# Minibinder changes on a deaminase-reductase domain: problems with worked solutions

A tryptophan on a strand of the target sits among phenylalanine, leucine and proline, and a phenylalanine from the binder's second helix packs against this greasy cluster. Around it the surface turns polar, with glutamate, asparagine and histidine on one side and a loop rich in aspartate on the other. The target is a bacterial bifunctional deaminase-reductase C-terminal domain-containing protein, and the binder is a four-helix minibinder of 69 residues. Every structure, contact and outcome here is computed by a prediction model; none is measured in the laboratory.

Target: MRKLILGLAITLDGYIEGPNGEFDWCFTDQDYGLNEFFTGIDAIFIGRKSYEVAQQYAENHPDEVIPGMPALTEYVFSKTLRSVKSGAVLLSEDVMDEARRIKEQPGKDIWLFGGATLTEAMMKEGLVDELWLSVHPILLGGGRPLFGLSDERIPLTLLKTKSYSTGLVSLHYKVNKKED

Starting binder: GDDDDDDARRRVRSFIREIKKGFKSPFAFRLFQFYFPDLFAAASSPSSPADVDKKIAAARRFFDVVKDQ

Structure prediction before any mutation:
């Protein structure tokens, strides 16, 4: 079964962006394990807004090959899009059942890109298998939290950690299911 | 030699800092990181000047399209 992995930058106090979308606090001086992460995935779960940004670029540069870009299947979650580019898959109905079906297929793991709405829905449905969090050494004090209110506590198992001289700590957790 | 590799890394780091300030959305910047992982690797690894120039040019084209998102 393929793992659905939520991988993103987060502040120590749990925000993924500031109140006005601020992300100036994200370190960019090195890759922080991003290339290694990309070797393990062959698919992305992405929302409409992020898909449209990527599509706008592709339409303006149809013949361009981006060096080092991972080859992966895009699964686009949208009730408002009517179609997606060749090679992508539009998911608009029964999306949680479709997500489960995709996870049962053979393949590498799946990157849950987001946005925030898709991420929250996948977490609520118990579909997220792993968290890969790049925890930045900052208390942001406000913004968009990654983890909202939940009806239940969700226990985690530490899989891997790595600290950097910048103070960034990479945390990789398994999300334990209720039957575990 | 080694000085050329250090100069290339510094150019990459400077470019990334410049570009990051220009993005309005963390989602657009995350797509940028996803589309150009070799650029971010070049910020901390040796790369030829010609390879760095190609990576920067492609990344700037992406930024010009999506910077207002």
């Amino acid at each position: 079964m393929r793992k659905l992995i939520l991988g993103l930058a987060i502040t120590l106090d749990g925000y993924i962006e500031g109140p006005n979308g601020e992300f100036d606090w994200c370190f960019t001086d090195q890759d922080y394990g991003l290339n290694e992460f990309f070797t393990g995935i062959d698919a992305i779960f992405i929302g409409r807004k992020s898909y449209e940004v990527a599509q706008q670029y592709a339409e303006n540069h149809p013949d361009e090959v981006i060096p080092g870009m991972p080859a992966l299947t895009e699964y686009v979650f949208s009730k408002t899009l009517r179609s997606v580019k060749s090679g992508a898959v539009l998911l608009s109905e029964d999306v949680m059942d479709e997500a489960r079906r995709i996870k049962e297929q053979p393949g590498k793991d799946i990157w849950l890109f987001g946005g925030a709405t898709l991420t929250e829905a996948m977490m609520k449905e118990g579909l997220v298998d792993e968290l890969w969090l790049s925890v930045h050494p900052i208390l942001l004090g406000g913004g968009r939290p990654l983890f909202g209110l939940s009806d239940e506590r969700i226990p985690l198992t530490l899989l891997k950690t790595k600290s950097y001289s910048t103070g960034l700590v990479s945390l990789h957790y398994k999300v334990n299911k209720k039957e575990d | 030699g080694d000085d050329d590799d250090d100069d290339a890394r510094r150019r990459v780091r400077s470019f990334i800092r410049e570009i990051k300030k220009g993005f309005k959305s963390p989602f657009a910047f995350r797509l940028f990181q996803f589309y150009f992982p070799d650029l971010f690797a070049a910020a901390s690894s040796p790369s030829s000047p010609a390879d760095v120039d190609k990576k920067i040019a492609a990344a700037r084209r992406f930024f010009d399209v999506v910077k207002d998102q």

The starting binder is the first template. Each mutant is compared with the current template and replaces it only if it ranks better.

## Methionine in place of Arg61, lysine in place of Phe62

Problem: On the binder's helix 4, Arg61 packs on the target's His61 and Glu64 and forms a salt bridge with Glu64. Its neighbour Phe62 packs on the target's Tyr57. What happens when the charge moves one position along?

Solution: The model predicts a large loss, and the template stays. The mutant's pose is too uncertain for its new contacts to be read. A likely reason is that methionine cannot pair with Glu64, while lysine gives up an aromatic partner for Tyr57.

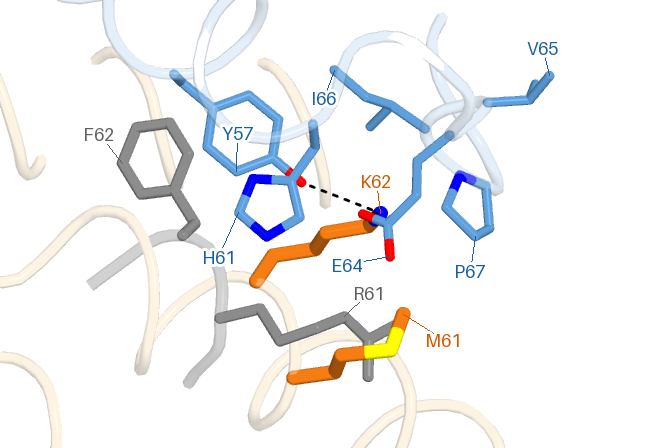
Close-up of lysine in place of Phe62 and methionine in place of Arg61 near the target's Tyr57, His61 and Glu64, with the old side chains gray, the new ones orange and the target's residues blue. Dashes in these pictures mark polar contacts in a single prediction; the text follows the consensus of the predictions, so the two can differ.

## Methionine in place of Phe23, phenylalanine in place of Val66

Problem: The binder's Phe23, in a loop, only grazes the target's own Phe23. Val66, on helix 4, packs on the target's Val53. Does a larger side chain at 66 help?

Solution: This mutant ranks worse, so the template is unchanged. Its placement on the target is not settled. Phenylalanine may be too bulky for the spot that valine fills beside Val53, but the two changes cannot be separated.

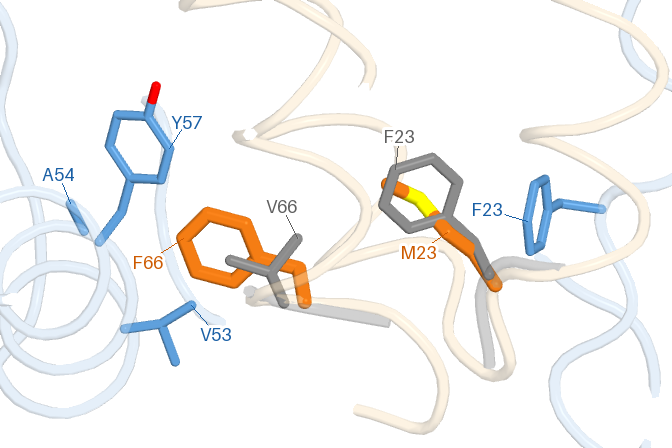
Close-up of phenylalanine in place of Val66 and methionine in place of Phe23, with the target's Phe23, Val53, Ala54 and Tyr57.

## Valine in place of Phe23, leucine in place of Arg30

Problem: The binder's loop residue Phe23 has its slight contact with the target's Phe23. Arg30, on helix 2, packs on the target's Phe113 and hydrogen-bonds to that residue's backbone. Can leucine do the arginine's job?

Solution: The mutant is less likely to bind, by the model, and the template holds. No dependable new contacts emerge. Leucine can still pack, but its side chain cannot form a hydrogen bond, which probably contributes to the loss.

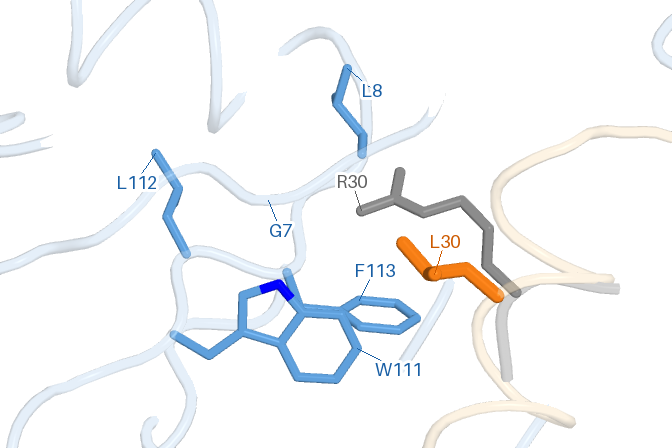
Close-up of leucine in place of Arg30, with the target's Gly7, Leu8, Trp111 and Phe113.

## Leucine in place of Phe34, isoleucine in place of Phe62

Problem: Phe34, on the binder's helix 2, packs on the target's Phe38, Pro70, Leu72 and Trp111. Phe62, on helix 4, packs on Tyr57. Both aromatic rings become aliphatic side chains. Is greasiness enough?

Solution: The pair is predicted to weaken binding, and neither change is kept. The new pose is unreliable. Both positions stay hydrophobic, so the likelier cost is the loss of aromatic rings facing aromatic neighbours.

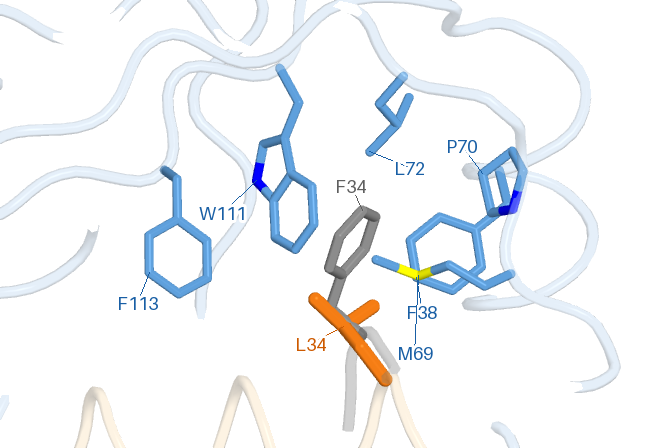
Close-up of leucine in place of Phe34, with the target's Phe38, Pro70, Leu72 and Trp111.

## Tyrosine in place of Lys20, aspartate in place of Tyr35

Problem: Lys20, on the binder's helix 1, packs on the target's Phe23, Asp24, Cys26 and Thr28, and hydrogen-bonds to the backbone of Asp24 and Cys26. Tyr35, on helix 2, packs on Ala54, Ile66 and Met69. What do an added ring and an added negative charge do?

Solution: The mutant scores far below the template, which remains in place. The model does not commit to a pose. Aspartate is small and charged, a poor match for the hydrophobic Ile66 and Met69; how much the tyrosine matters is unknown.

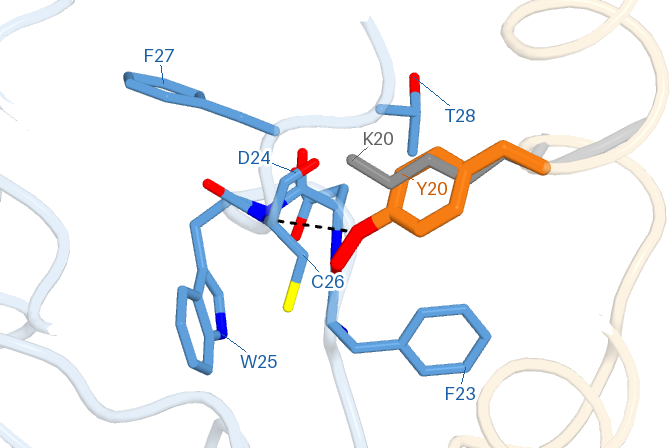
Close-up of tyrosine in place of Lys20, with the target's Phe23, Asp24, Cys26 and Thr28.

## Leucine in place of Phe29, alanine in place of Tyr35

Problem: Both residues are on the binder's helix 2. Phe29 packs on the target's Phe23 and Thr28, and Tyr35 on Ala54, Ile66 and Met69. How much does trimming them cost?

Solution: A great deal: the predicted loss is large, and the template is retained. The mutant's contacts cannot be trusted. Alanine is probably too small to cover what tyrosine covers, and leucine also removes a ring, so the cost may be shared.

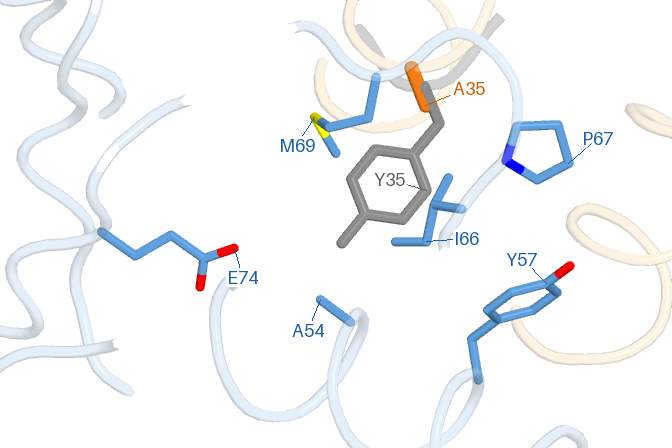
Close-up of alanine in place of Tyr35, with the target's Ala54, Tyr57, Ile66 and Met69.

## Tryptophan in place of Tyr35, glutamate in place of Arg61

Problem: Tyr35 packs on the target's Ala54, Ile66 and Met69, and here it becomes a larger aromatic. Arg61, in its salt bridge with the target's Glu64, reverses its charge. Which way does the balance go?

Solution: It goes down: the mutant ranks worse, and the template carries on. No firm pose is available. Glutamate at 61 would put like charges together near Glu64, a probable penalty, though tryptophan's share is unresolved.

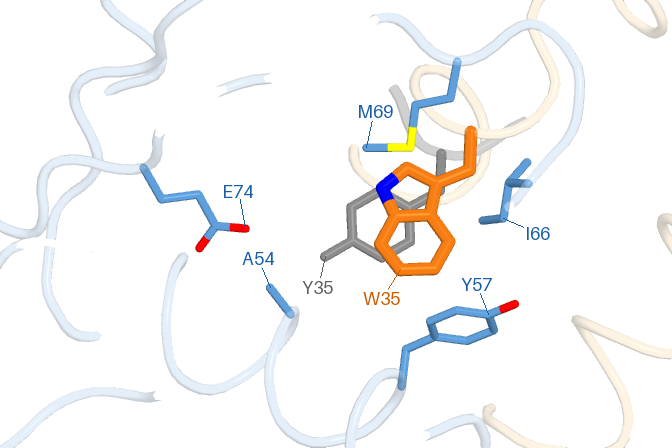
Close-up of tryptophan in place of Tyr35, with the target's Ala54, Tyr57, Ile66 and Met69.

## Tyrosine in place of Phe23, isoleucine in place of Phe34

Problem: The binder's Phe23 gains a hydroxyl group beside the target's Phe23. Phe34, packed on Phe38, Pro70, Leu72 and Trp111, becomes a branched aliphatic residue. Does the cluster around Trp111 accept it?

Solution: By the model, the mutant is much less likely to bind, and the template survives. Its new contacts remain unclear. As with leucine at 34, the change removes the aromatic ring, which again looks like the simplest explanation.

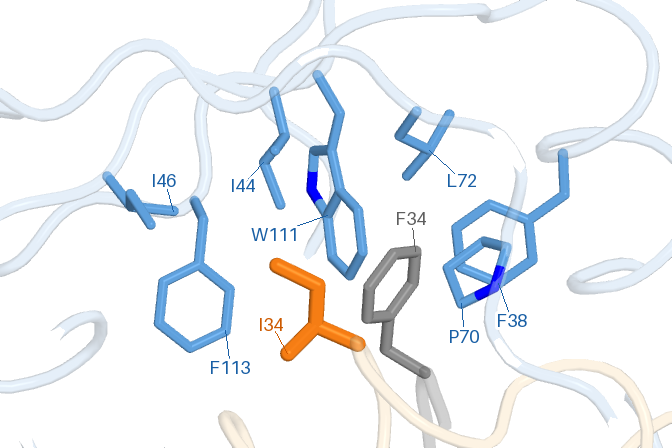
Close-up of isoleucine in place of Phe34, with the target's Phe38, Pro70, Leu72 and Trp111.

## Threonine in place of Ile16, valine in place of Phe36

Problem: Ile16, on the binder's helix 1, packs on the target's Thr28. Phe36, in the loop after helix 2, packs on the target's Ile66. Each touches a single residue. Are they expendable?

Solution: Not as a pair: the predicted loss is large, and the template keeps both. The pose is again uncertain. Less hydrophobic surface at both positions is a plausible cause.

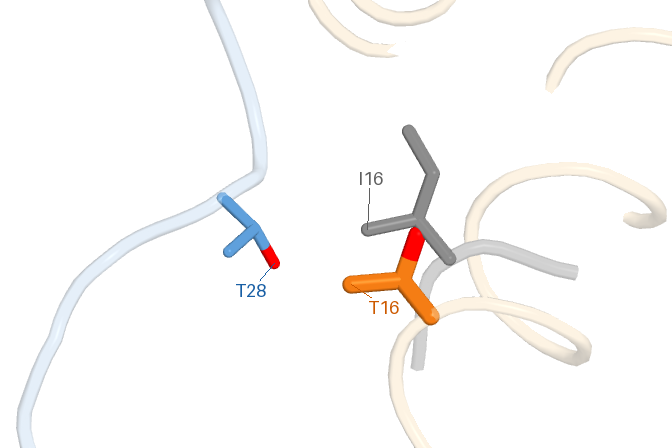
Close-up of threonine in place of Ile16, with the target's Thr28.

## Glutamine in place of Phe36, aspartate in place of Arg61

Problem: Phe36 packs on the target's Ile66, and Arg61 pairs with the target's Glu64 while packing on His61. One change swaps a ring for a polar chain, the other a positive charge for a negative one. What follows?

Solution: The mutant ranks far worse, leaving the template as it is. Nothing definite can be said of its contacts. Aspartate near Glu64 would likely repel it, and glutamine suits Ile66 less well than a ring does.

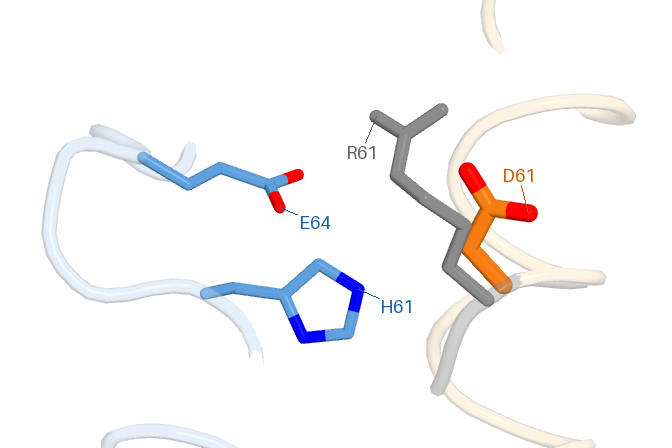
Close-up of aspartate in place of Arg61, with the target's His61 and Glu64.

## Glutamine in place of Tyr35, glycine in place of Asp38

Problem: Tyr35 packs on the target's Ala54, Ile66 and Met69. Asp38, on the binder's helix 3, is only marginally in contact with Asn35, Pro67 and Gly68. Can a polar chain of fair length stand in for tyrosine?

Solution: Binding is predicted to weaken, and the template stays. The model offers no clear placement. Glutamine lacks the ring and is more polar than this greasy patch seems to suit; glycine may also loosen the helix.

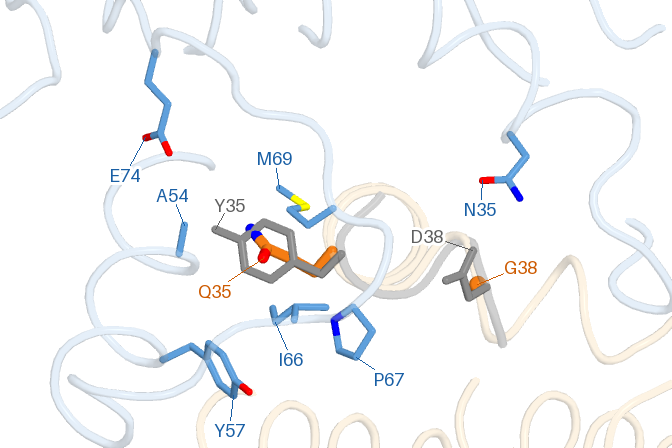
Close-up of glutamine in place of Tyr35 and glycine in place of Asp38, with the target's Asn35, Ala54, Ile66, Pro67 and Met69.

## Glutamine in place of Tyr35, tyrosine in place of Phe40

Problem: The same glutamine at 35 now comes with a change on helix 3, where the binder's Phe40 packs on the target's Thr28 and Asp31. Does this partner alter the result?

Solution: The mutant again scores below the template, which is kept. New contacts are not resolved. Glutamine at 35 loses with either partner, which fits a need for an aromatic ring there, but no mutant tests it alone.

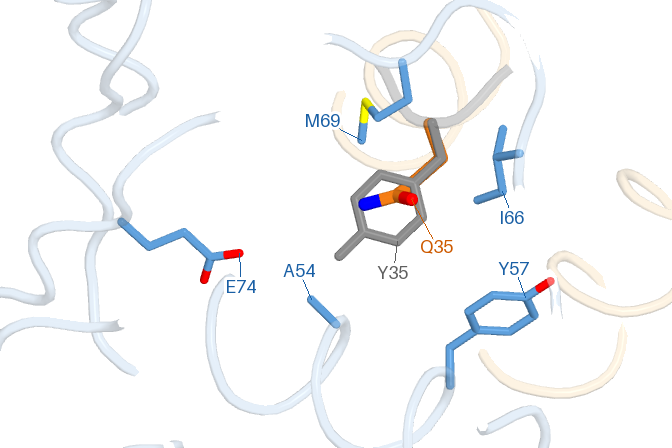
Close-up of glutamine in place of Tyr35, with the target's Ala54, Tyr57, Ile66 and Met69.

## Glutamine in place of Ala58, glutamate in place of Val65

Problem: Both residues are on the binder's helix 4. Ala58 lies at the fringe of the target's Tyr57 and Glu64, and Val65 packs on Gln56, Tyr57 and Asn60. Do polar side chains suit this edge?

Solution: The model predicts a gain, and both changes enter the template. Gln58 hydrogen-bonds to the target's Glu64 and packs on Ile66. Glu65 hydrogen-bonds to Asn60 and His61 while still packing on Tyr57. Polar groups meeting polar groups probably explain the gain, though the credit cannot be divided.

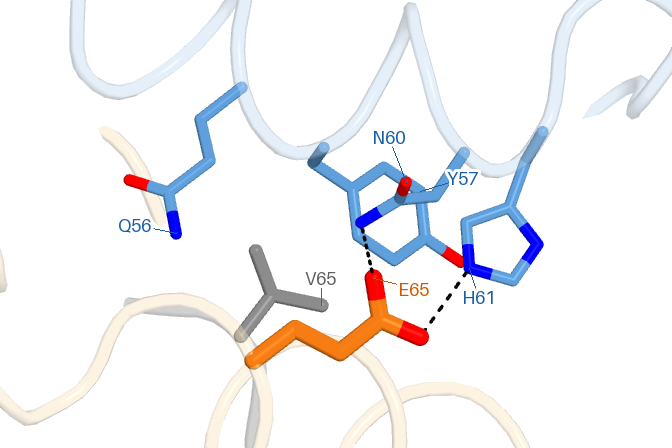
Close-up of glutamate in place of Val65, with the target's Gln56, Tyr57, Asn60 and His61.

## Glutamine in place of Arg13, asparagine in place of Gln58

Problem: Arg13, on the binder's helix 1, packs on the target's Asp29 and hydrogen-bonds to its backbone. Gln58 holds its hydrogen bond to Glu64 and packs on Ile66. What if both side chains are shorter?

Solution: The mutant ranks worse, so Arg13 and Gln58 remain. Gln13 keeps the backbone hydrogen bond but not the packing. Asn58 loses Glu64 and packs on Pro67 instead, probably because it is shorter.

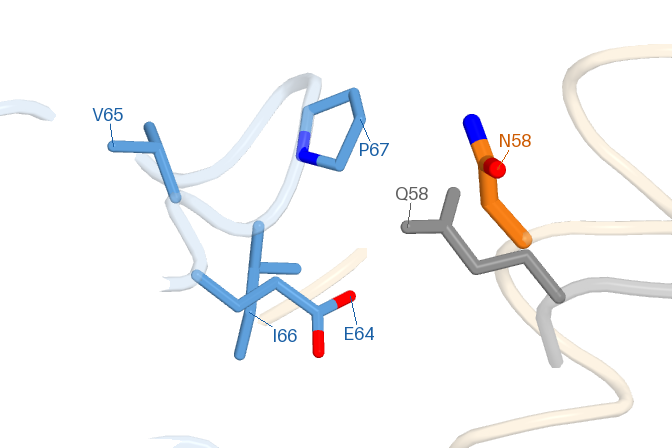
Close-up of asparagine in place of Gln58, with the target's Glu64, Ile66 and Pro67.

## Tyrosine in place of Phe23, phenylalanine in place of Glu65

Problem: The binder's Phe23 still grazes the target's Phe23. Glu65 hydrogen-bonds to the target's Asn60 and His61. Can a large greasy ring at 65 do better?

Solution: This mutant is less likely to bind, by the model, and the template is unaltered. Tyr23 now packs on the target's Phe23, and Phe65 on Gln56, Tyr57 and Asn60. The hydrogen bonds to Asn60 and His61 disappear, as expected of a nonpolar side chain, and that loss may outweigh the added packing.

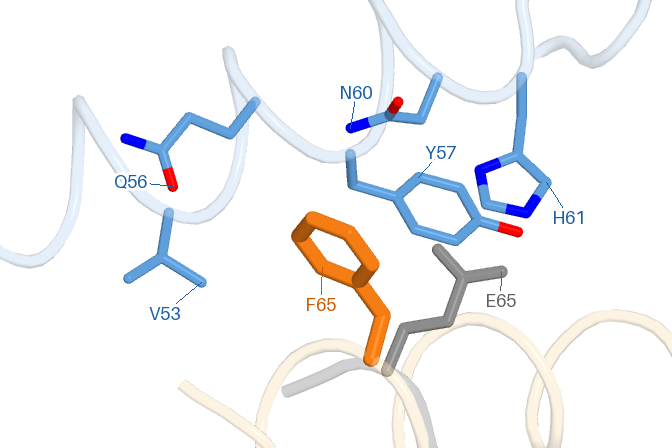
Close-up of phenylalanine in place of Glu65, with the target's Gln56, Tyr57, Asn60 and His61.

## Glutamate in place of Phe27, lysine in place of Ala41

Problem: Phe27, on the binder's helix 2, packs on the target's Gly115 and Ala116. Ala41, on helix 3, has only faint contact with Asp31 and Asn35. What do two charged residues do here?

Solution: There is a large predicted gain, and both changes join the template. Yet Glu27 makes only slight contact with Ser50, Phe113 and Ala116, and Lys41 touches no more than alanine did. Elsewhere, Phe34 reaches Ile44 and the backbone of Pro37 hydrogen-bonds to Asn35. These contacts do not explain the size of the gain.

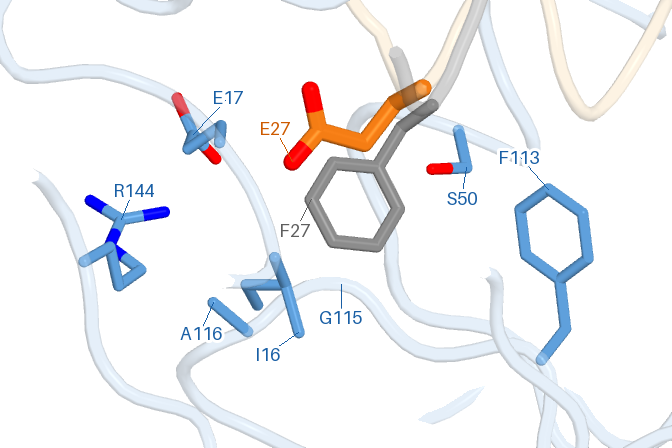
Close-up of glutamate in place of Phe27, with the target's Glu17, Ser50, Phe113, Gly115 and Ala116.

## Arginine in place of Pro26, tyrosine in place of Phe34

Problem: Pro26, at the binder's helix 2, packs on the target's Glu17 and Phe23. Phe34 packs on Ile44, Met69, Pro70, Leu72 and Trp111. Can either position gain a polar contact without giving up its packing?

Solution: The pair is predicted to strengthen binding, and both changes are carried forward. Arg26 forms a salt bridge with Glu17 and packs on Ile16 and Phe23. Tyr34 keeps all five packing partners and adds a hydrogen bond to Glu74. Opposite charges at one site and a ring with a hydroxyl at the other probably help, in unknown shares.

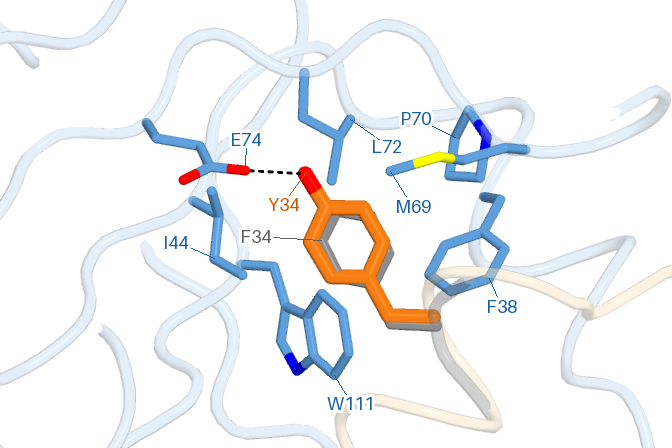
Close-up of tyrosine in place of Phe34, with the target's Ile44, Met69, Pro70, Leu72, Glu74 and Trp111.

## Glutamine in place of Lys20, leucine in place of Lys55

Problem: Lys20 packs on the target's Phe23 and Asp24 and hydrogen-bonds to the backbone of Asp24 and Cys26. Lys55, on helix 4, has no steady contact with the target. Does losing two positive charges matter?

Solution: The mutant ranks level with the template, which is therefore kept. Gln20 hydrogen-bonds to the backbone of Phe23 and Cys26 and still packs on Phe23, while Leu55 merely brushes Pro67. One set of backbone hydrogen bonds replacing another fits the even result.

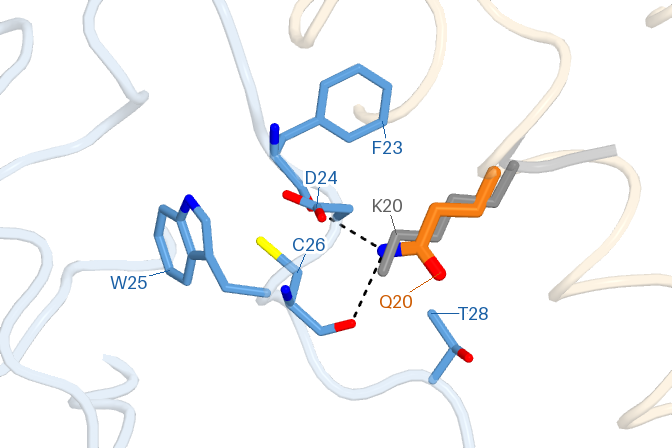
Close-up of glutamine in place of Lys20, with the target's Phe23, Asp24, Cys26 and Thr28.

## The best design and what this target wants

The best design carries Arg26, Glu27, Tyr34, Lys41, Gln58 and Glu65, and it is predicted to rank far better than the starting binder.

Final binder: GDDDDDDARRRVRSFIREIKKGFKSREAFRLFQYYFPDLFKAASSPSSPADVDKKIAQARRFFDEVKDQ

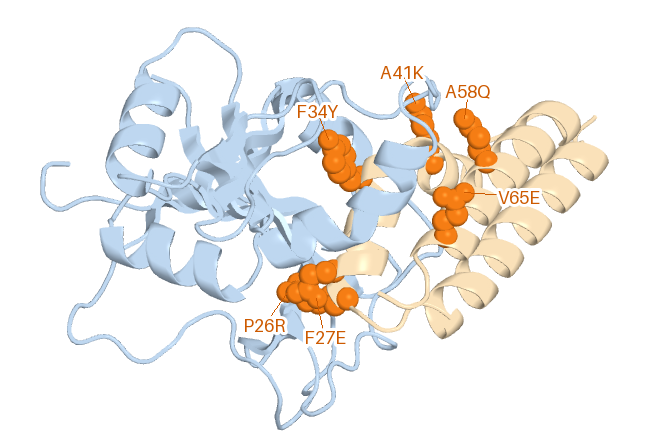
The whole final complex, with the target pale blue, the binder pale orange and the side chains that differ from the start as orange spheres.

The predictions favor an aromatic ring at binder position 34, against the target's Trp111, Leu72 and Pro70. Leucine and isoleucine there both appear in losing pairs, while tyrosine, which also reaches Glu74, appears in a winning one. Position 35 seems to want tyrosine itself: aspartate, alanine, glutamine and tryptophan all sit in mutants that rank worse. Phe29, Phe36 and Phe62 look worth keeping as aromatics, on thinner evidence.

Along the polar edge, the predictions favor charge and hydrogen-bonding partners that match. Arg61 faces the target's Glu64, and every mutant that replaces it loses, including both that bring in a negative charge. Gln58 and Glu65 suit Glu64, Asn60 and His61 better than the shorter or greasier side chains tried there. Arg26 answers Glu17. At position 20, a side chain that hydrogen-bonds to the loop backbone seems sufficient, since glutamine does about as well as lysine.

What to avoid, then, is a small or charged residue at 35, an aliphatic one at 34, and a negative charge at 61 beside Glu64. Some doubt remains throughout, because every mutant carries two changes. The gain that came with Glu27 and Lys41 is the least understood: Glu27 even lies close to the target's like-charged Glu17, so it is better taken as a result to test than as a rule.